A helix face made largely of glycine, alanine and flexible side chains gives a binder little to grip, and its nonpolar patches must be covered without stranding the carboxylates beside them. Such is the site considered here on the ethyl tert-butyl ether degradation protein EthD from Novosphingobium, and the binder is a nanobody (VHH). All structures are computed models, and all binding outcomes are predictions drawn from them rather than measurements.

Target sequence: MVKMRMIALTTPKPGREQEFHDWYNNCHLPELVNQFGFTQASRWELVAKLMGSDTNPYLAIYEWEAEDPMAFLGQMGEAAQSGKLTQSDAQDFGTCYTAVFQALGEPVLPS

Starting nanobody: DVQLQASGGGSVQAGGSLRLSCVASQNVFRNGLAGWYRQVPGSQRERVALISARGTDYAGSVEGRFTISRDNAKNSIYLQMNNLKPEDSAVYYCRAFTFRGYWGQGTQVTVSS

A model of the two together, with the target as the first chain:
């Protein structure tokens, strides 16, 4: 089993932040978790950028384990196309960043 | 917007080979998830091959016969199809997974007995 993470860095459209959060919390996150086989998902708000390019104010992290990460990605893409997800236009899709990562090793713990 | 253009289809005898090409209007294939799908009339599109930053994946019916590849300098992915069978006849579509799942126009592959 390979430990997997998907991150989504997102920005609401101007003036639609509450609509964006309501959709994300009540529809988007639960639907993805329940339909795509993630074991859990969580949302995070930007506190500070410490280095690098500008980034989005909101982060979602989806977690799971897969025997075959590539097969899972194919299934996820097909599930998203099925039209079973509640849509919203409150997110600025022009500035979002979503990517999938797999673990390189075990977590490093304090000594 | 991203536009994808698939080409390279045609007619071939069973056992033959074809190479499909898909050119993107933007650099969407570098480190991205992309692939080839196929569809016969009356059926859903089926996944044939995927490529990502870390590897490839193939449908069981084409494994060992088809190879997906990527050329980032040409904003292109390819599907090399060897040892073609009549059941491989379909319209082939390329896809870039930029969330909304943009599709190229299809290219017809016809394999004769």
């Amino acid at each position: 089993m390979v430990k997997m993470r998907m991150i989504a860095l997102t920005t609401p459209k101007p003036g639609r932040e509450q609509e964006f959060h309501d959709w994300y919390n009540n529809c988007h996150l639960p639907e993805l978790v329940n339909q795509f086989g993630f074991t859990q998902a969580s949302r995070w708000e930007l506190v500070a950028k410490l280095m690098g390019s500008d980034t989005n104010p909101y982060l979602a992290i989806y977690e799971w384990e897969a025997e075959d990460p590539m097969a899972f990605l194919g299934q996820m893409g097909e599930a998203a196309q099925s039209g079973k997800l509640t849509q919203s236009d409150a997110q600025d899709f022009g500035t979002c960043y979503t990517a999938v990562f797999q673990a390189l090793g075990e977590p490093v713990l304090p000594s | 917007d991203v536009q994808l253009q698939a080409s390279g289809g045609g007619s071939v005898q069973a056992g033959g080979s074809l190479r499909l090409s898909c050119v993107a209007s933007q650099n969407v294939f570098r480190n991205g998830l992309a692939g080839w799908y196929r569809q016969v009339p009356g059926s859903q599109r089926e996944r044939v091959a995927l490529i990502s930053a870390r590897g490839t994946d193939y449908a069981g019916s084409v494994e060992g016969r088809f190879t997906i590849s990527r050329d980032n300098a040409k904003n292109s992915i390819y599907l090399q199809m060897n040892n073609l069978k009549p059941e491989d006849s379909a319209v082939y579509y390329c896809r870039a997974f930029t969330f909304r799942g943009y599709w190229g126009q299809g290219t017809q592959v016809t394999v004769s007995s």

Numbering is sequential along each chain and follows no antibody scheme. Residues belong to the binder unless marked as the target's. At the start, Leu33 in CDR1 lies against target Leu73, while Ser52 and Asp57 in CDR2 meet target Met70. In CDR3, Arg95 hydrogen-bonds to target Gly77 and Gln81, Phe97 covers target Gly77, and Phe99 reaches target Thr98. The framework adds Tyr37 on target Glu78, Trp103 on target Gln81, and Arg47, which crosses target Gly74 and forms a salt bridge with target Glu78. Each trial applies script-chosen substitutions to the best design so far, the incumbent.

Trial 1 makes Leu50→Arg/Ser52→Asn in CDR2, where Leu50 grazes target Met70 and Gly74, and Ser52 rests on that methionine. The variant comes out far behind in the prediction. No reliable pose emerges, so its contacts are unknown. Larger polar groups may be hard to accommodate over this nonpolar patch, but the two effects cannot be separated.

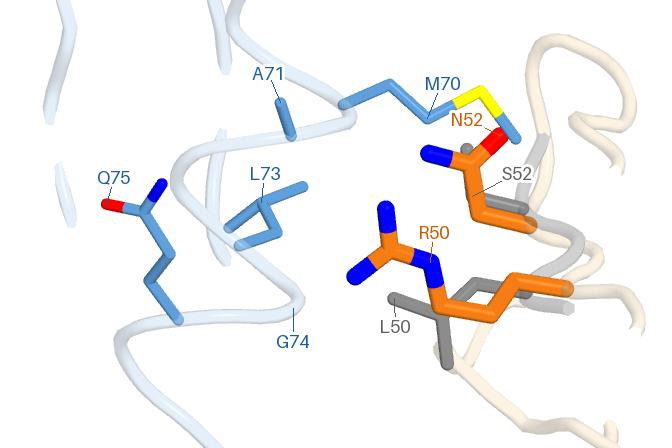
Leu50→Arg/Ser52→Asn near target Met70, Leu73 and Gly74, with old side chains in gray, new ones in orange and target residues in blue. Dashes in these pictures mark polar contacts in a single prediction; the discussion ignores those that don't recur across predictions.

Trial 2 combines Gly55→Ile/Arg95→Lys. Gly55 in CDR2 only brushes target Met70, whereas Arg95 hydrogen-bonds to the backbone of target Gly77 and both bonds to and leans on target Gln81. Predicted binding is reduced, and the nanobody cannot be placed with confidence. A branched residue in place of glycine may strain CDR2, or lysine may retain a charge without arginine's hydrogen-bonding geometry.

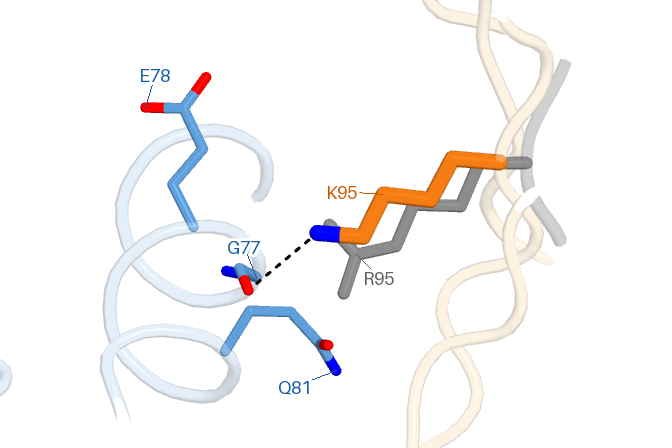
Arg95→Lys beside target Gly77, Glu78 and Gln81.

Trial 3 introduces Leu33→Arg/Asp57→Asn. Leu33 makes a hydrophobic contact with target Leu73, and Asp57 touches target Met70 close to the like charge of target Asp68. The result is a much poorer predicted binder, with no dependable pose. Putting a charge into a leucine–leucine contact is a plausible cause, although it is not tested alone.

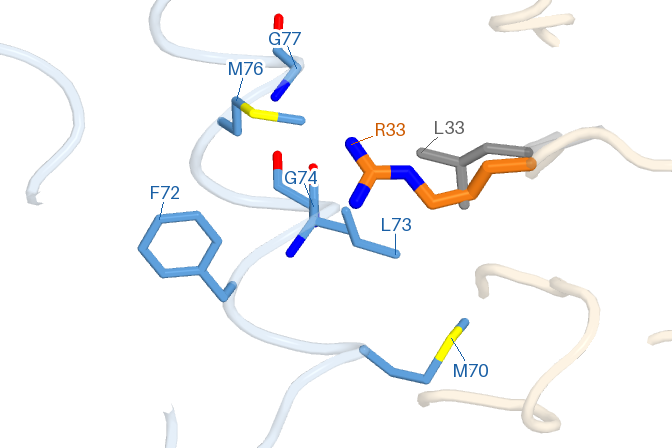
Leu33→Arg, with the variant laid onto the earlier design's pose, near target Met70, Leu73 and Met76.

Trial 4 is the single substitution Asp57→Ser, which removes the carboxylate lying against target Met70 and near target Asp68. Predicted binding is essentially unchanged, and the starting design remains the incumbent. Serine keeps the methionine contact, while Phe99 loses its contact with target Thr98. Relieving the charge repulsion appears insufficient by itself.

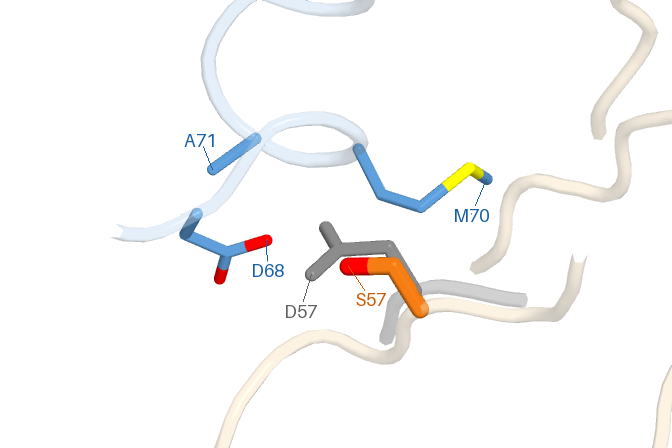
Asp57→Ser beside target Asp68, Met70 and Ala71.

Trial 5, Asp57→Tyr, replaces the same aspartate next to target Met70 and Asp68. This is predicted to strengthen binding greatly, and the variant becomes the incumbent. Tyr57 settles against target Ala71, and the like-charge pairing is gone. Because serine also removes the charge but brings no gain, the benefit probably comes from the broad ring covering helix surface left open by the small alanine.

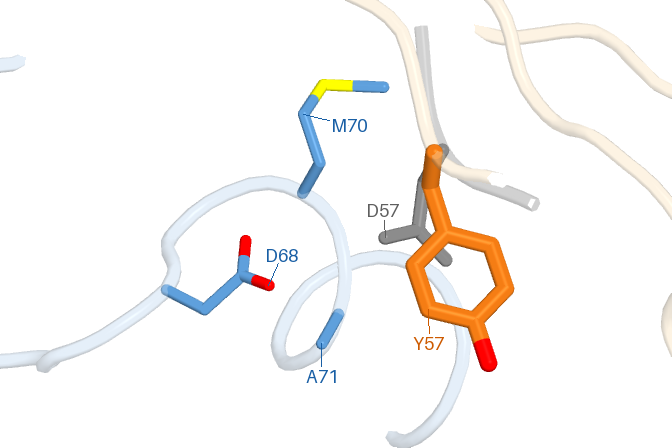
Asp57→Tyr beside target Asp68, Met70 and Ala71.

Trial 6 makes Arg54→Val/Gly101→Ala, in CDR2 and CDR3 respectively, where neither original residue has a persistent target contact. The pair ranks better and is carried forward. Val54 lightly touches target Gln102, Ala101 does the same at target Gln81, and Phe99 gains a contact with target Phe93. The direct contacts are so marginal that the gain may instead reflect loop conformation, and it cannot be assigned to either substitution.

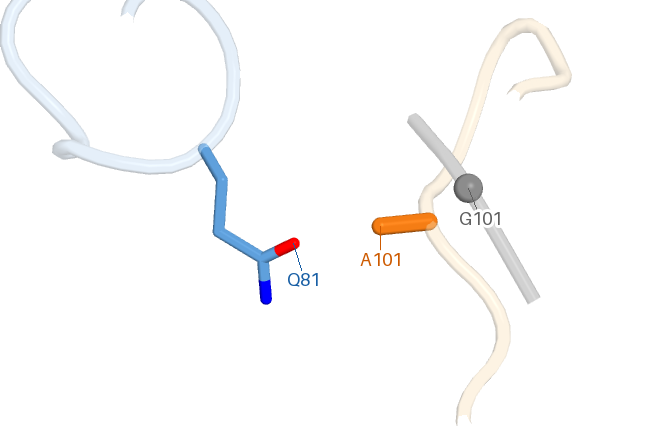
Gly101→Ala beside target Gln81.

Trial 7 applies Ser52→Ala/Tyr57→Asp to residues that rest on target Met70 and Ala71, respectively. Predicted binding is sharply reduced. Ala52 still meets the methionine, as does Asp57, which again brings its charge close to target Asp68. Reversing the substitution isolated in trial 5 could account for the loss, leaving the effect of Ala52 unknown.

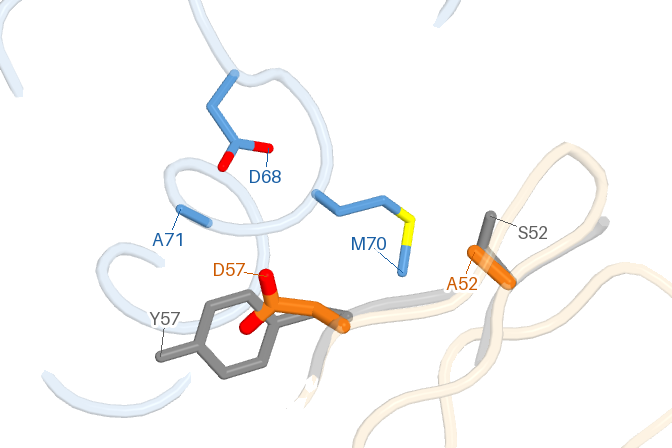
Ser52→Ala/Tyr57→Asp with target Asp68, Met70 and Ala71.

Trial 8 tests Ile51→Val/Arg95→Val. Ile51 in CDR2 sits at the fringe of target Met70, and Arg95 still hydrogen-bonds to target Gln81 and the backbone of target Gly77. The variant comes out ahead in the prediction and becomes the incumbent. Val51 keeps the faint contact, while Val95 has no lasting partner on the target. Ala101 now sits firmly against target Gln81, and Phe99 leaves target Phe93. The arginine's hydrogen bonds are thus dispensable here. They may not repay the cost of confining and desolvating a long charged side chain, although the two substitutions share the result.

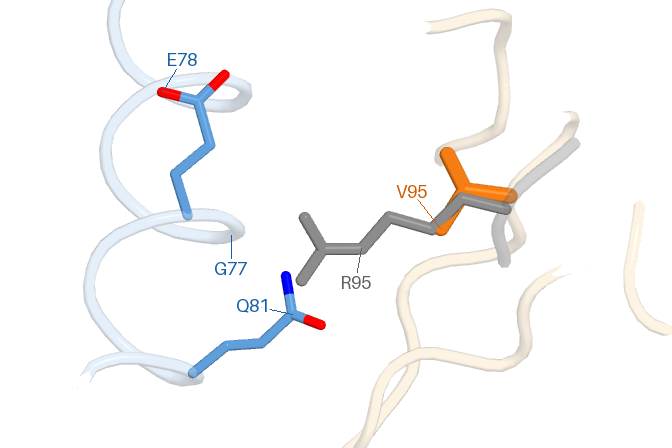
Arg95→Val beside target Gly77, Glu78 and Gln81.

Trial 9 makes Val51→Trp/Phe97→His, where Val51 skims target Met70 and Phe97 lies over target Gly77. The variant ranks far worse. Both new residues keep those contacts, so the contact pattern does not explain the loss. The more polar imidazole may cover glycine less favorably, or tryptophan may disturb the nanobody's own packing beneath CDR2.

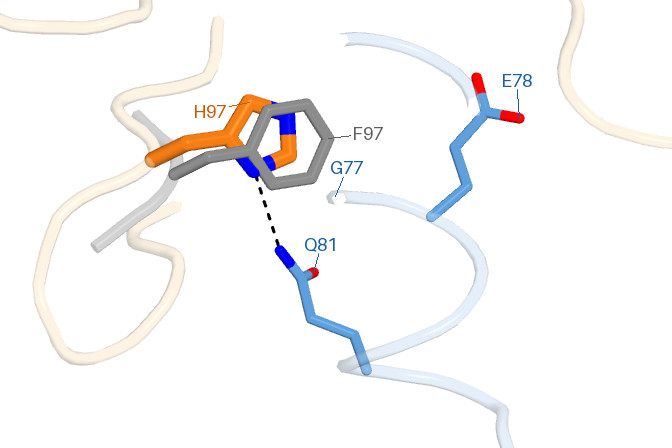
Phe97→His beside target Gly77, Glu78 and Gln81.

Trial 10 changes adjacent CDR2 residues with Thr56→Gly/Tyr57→Leu. In the incumbent, Thr56 grazes target Met70, and Tyr57 spans target Met70 and Ala71. The pair is predicted to weaken binding substantially. Leu57 reaches both of tyrosine's partners, but Gly56 makes no consistent contact and Arg47 comes away from target Gly74. Leucine may be an inadequate replacement for a flat ring, and glycine may loosen the loop.

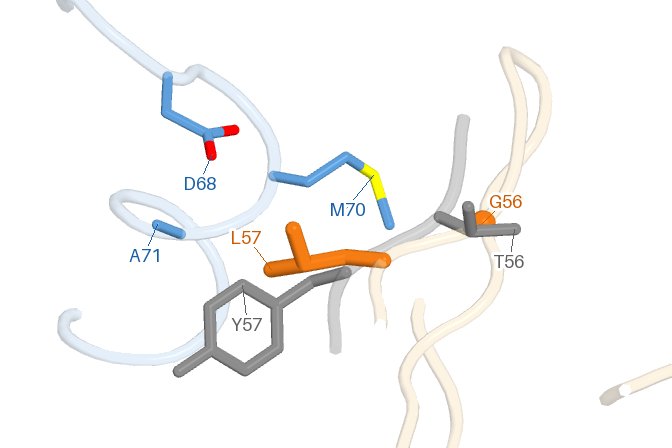
Thr56→Gly/Tyr57→Leu with target Asp68, Met70 and Ala71.

Trial 11 introduces Leu50→Phe/Thr56→Arg. Both original residues lightly touch target Met70, and Leu50 also brushes target Gly74. This variant is a far poorer predicted binder. Phe50 presses against target Gly74, Arg56 stays at the edge of the methionine, and Phe99 regains target Phe93. The added contacts do not account for the outcome. The larger ring might hold the helix away from other partners, or position 56 might need its threonine.

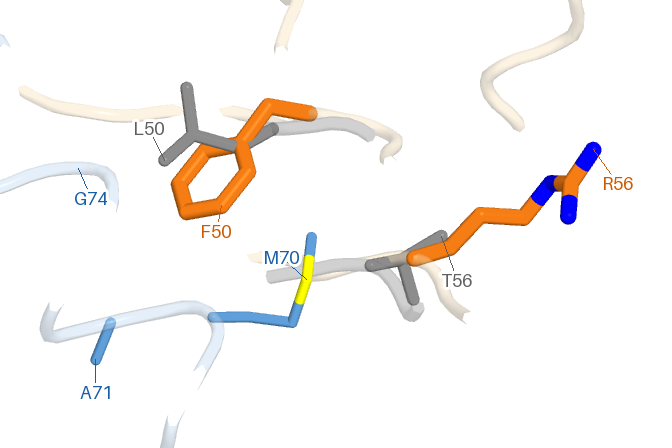
Leu50→Phe/Thr56→Arg with target Met70, Ala71 and Gly74.

Trial 12 restores two starting residues through Val51→Ile/Ala101→Gly, where Val51 skims target Met70 and Ala101 rests on target Gln81. The variant ranks about level with the incumbent, which is retained. Ile51 behaves like valine. Target Gln81 loses its packing with Trp103 and only grazes Gly101, but gains a backbone hydrogen bond involving Arg100. The tie hints that Val54 and Val95 matter more in trials 6 and 8, although compensating effects could also produce it.

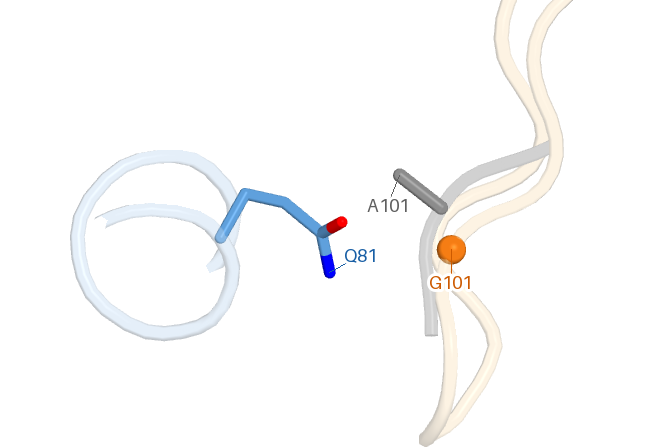
Ala101→Gly beside target Gln81.

Trial 13, Ser52→Thr/Gly55→Ala, adds a methyl group at each of two positions around target Met70, which Ser52 contacts fully and Gly55 faintly. The variant comes out behind in the prediction, even though both new residues lie against the methionine. Together with trial 2, this suggests that the CDR2 turn prefers glycine at position 55, but crowding at position 52 is also possible.

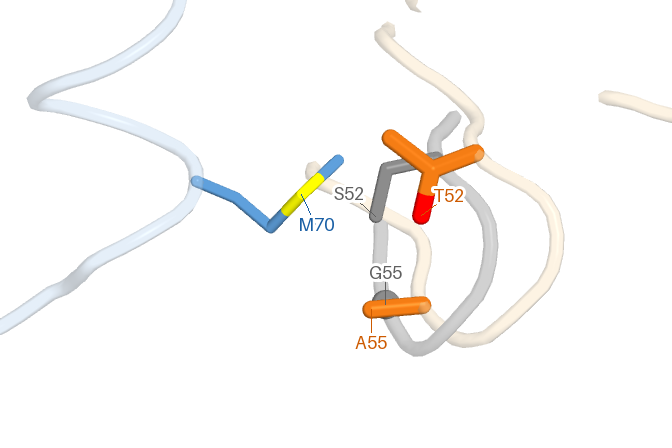
Ser52→Thr/Gly55→Ala around target Met70.

Trial 14 makes Phe97→Asn/Ala101→Leu in CDR3, replacing the residues that cover target Gly77 and Gln81, respectively. Predicted binding is reduced. Asn97 has no stable target contact, Leu101 keeps the glutamine, and Phe99 picks up target Phe36. Uncovering the glycine is a likely cost, though the bulk of leucine may contribute.

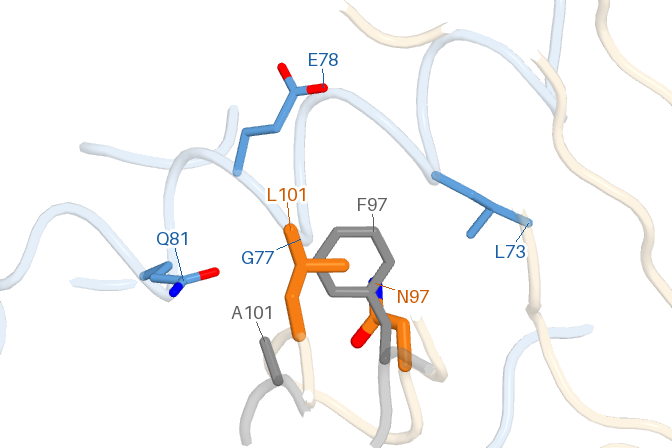
Phe97→Asn/Ala101→Leu with target Leu73, Gly77, Glu78 and Gln81.

Trial 15 tests Leu50→Val/Thr56→Val, at positions with only glancing contact to target Met70 and, for Leu50, target Gly74. The variant ranks much worse. Both valines retain these light contacts, while Arg47 adds target Gln75 and Phe99 adds target Phe93, so the contacts offer no clear explanation. Leucine's length or threonine's hydroxyl may help to maintain the shape of CDR2.

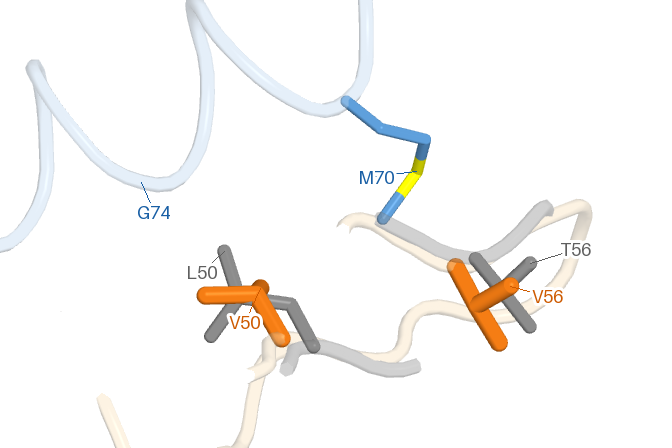
Leu50→Val/Thr56→Val with target Met70 and Gly74.

Trial 16 applies Thr56→Pro/Tyr57→Thr to the threonine bordering target Met70 and the ring spanning target Met70 and Ala71. The variant falls far behind in the prediction. Pro56 remains peripheral, and Thr57 keeps the methionine but not the alanine. Leu50 closes on target Met70 and Phe97 adds target Gly74 and Glu78, but Arg47 loses both its contact with target Gly74 and its salt bridge to target Glu78. Removing the ring while constraining the backbone appears to shift the wider interface.

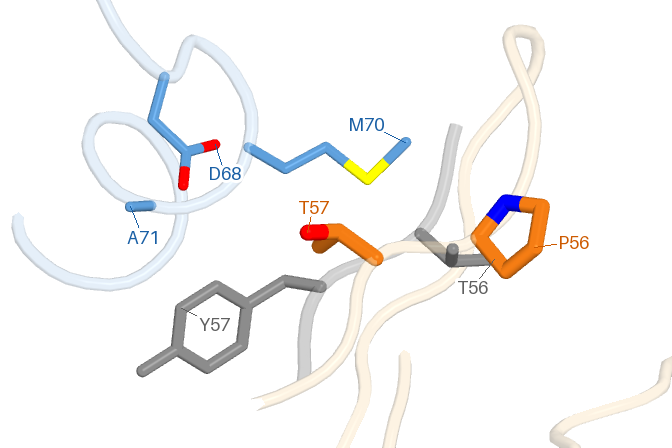
Thr56→Pro/Tyr57→Thr with target Asp68, Met70 and Ala71.

Trial 17 introduces Phe97→Thr/Ala101→Leu, again replacing the ring on target Gly77 and the methyl on target Gln81. Predicted binding is greatly reduced. Thr97 does not engage the target, Leu101 moves onto target Gly77 and Glu78, and Phe99 gains target Leu32 and Phe36. Leucine seems to occupy part of the vacated surface without making up for the ring. Since trial 14 differs only at position 97, threonine appears even less suitable there than asparagine in this setting.

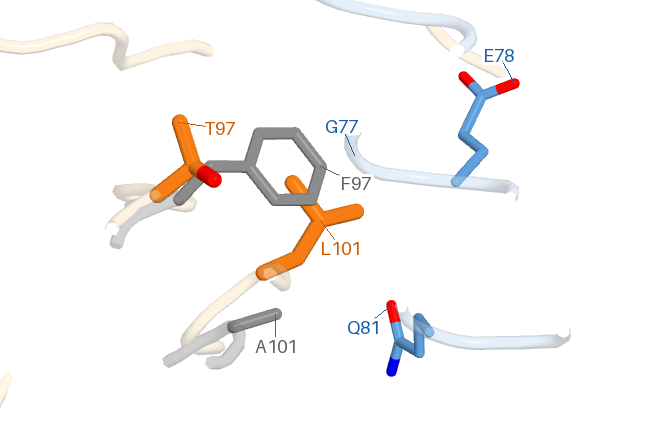
Phe97→Thr/Ala101→Leu with target Gly77, Glu78 and Gln81.

Trial 18 makes Thr56→Asp alone, at a residue that just reaches target Met70. The variant is a poorer predicted binder. Asp56 touches the methionine just as lightly, and Phe99 gains target Phe93. Position 56 therefore matters despite its slight contact. Threonine may support the local backbone, which would fit the losses in every paired trial that replaces it, and an added negative charge may also be unwelcome near this acidic site.

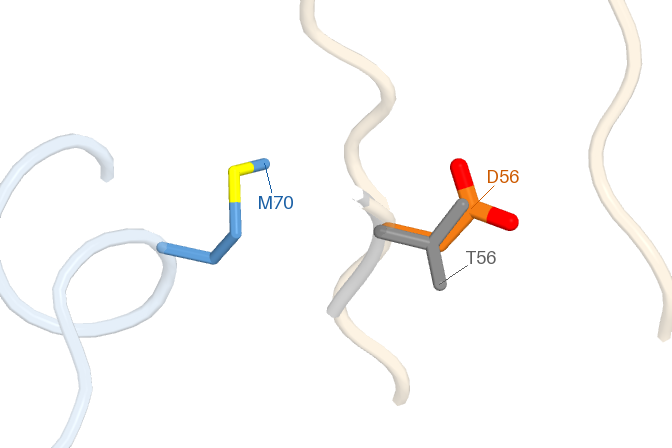
Thr56→Asp beside target Met70.

Trial 19, Phe99→Trp, enlarges the CDR3 ring that rests on target Thr98. Predicted binding is about the same, and the incumbent stays. The indole lies against target Phe93 instead, apparently exchanging one contact for another of similar value.

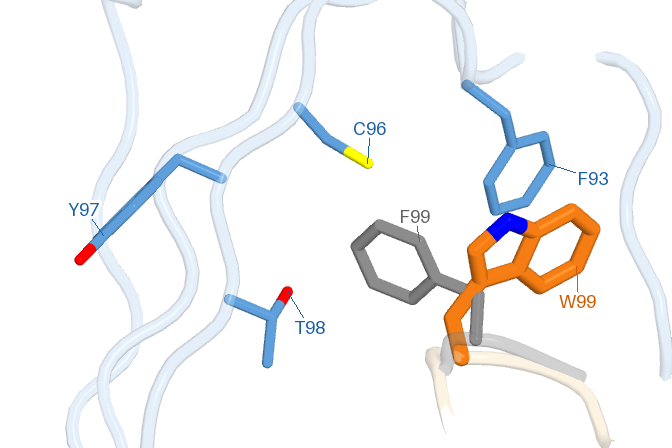
Phe99→Trp with target Phe93, Cys96, Tyr97 and Thr98.

The best design overall is the incumbent from trial 8, which carries Ile51→Val/Arg54→Val/Asp57→Tyr/Arg95→Val/Gly101→Ala. It is a far better predicted binder than the starting nanobody, and its interface is modeled with confidence.

Final nanobody: DVQLQASGGGSVQAGGSLRLSCVASQNVFRNGLAGWYRQVPGSQRERVALVSAVGTYYAGSVEGRFTISRDNAKNSIYLQMNNLKPEDSAVYYCVAFTFRAYWGQGTQVTVSS

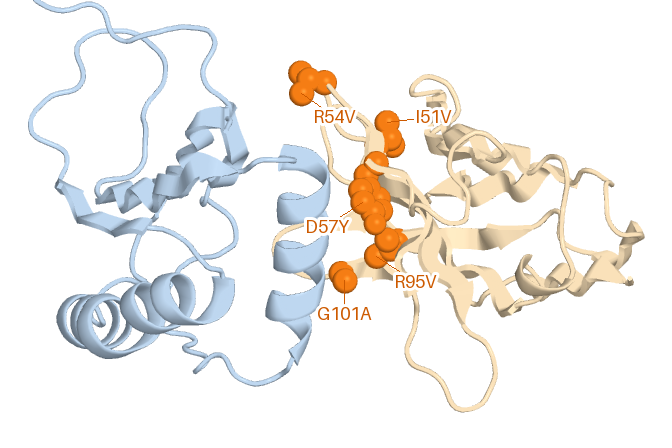
The whole final complex, with the target in pale blue, the binder in pale orange and the side chains that differ from the start as orange spheres.

The predictions favor a binder that lays aromatic rings over the small residues of the target helix. The clearest case is Tyr57 on target Met70 and Ala71, where merely removing the aspartate's charge brings no gain. Phe97 on target Gly77 appears to play a similar part, though it is replaced only in paired substitutions. Leu33 supplies a hydrophobic partner for target Leu73, and the small Ser52 fits against target Met70. The helix's polar side chains are met by framework residues that no trial varies. Arg47 crosses target Gly74 and pairs with target Glu78, while Tyr37 and Trp103 combine packing with hydrogen bonds to target Glu78 and Gln81, respectively. Ala101 also meets that glutamine but seems less critical, position 95 needs no direct contact, and position 99 accepts phenylalanine or tryptophan.

The predictions also favor keeping Leu50, Gly55 and Thr56, with valine or isoleucine at position 51, even though these residues hardly touch the target. They disfavor aspartate at position 56 or 57, as well as variants with polar residues at position 97, arginine facing the nonpolar patch, or extra bulk at positions 50 to 52. Additional contacts alone do not signal better predicted binding at this site, where the fit of the rings and the shape of the supporting loop appear to matter more.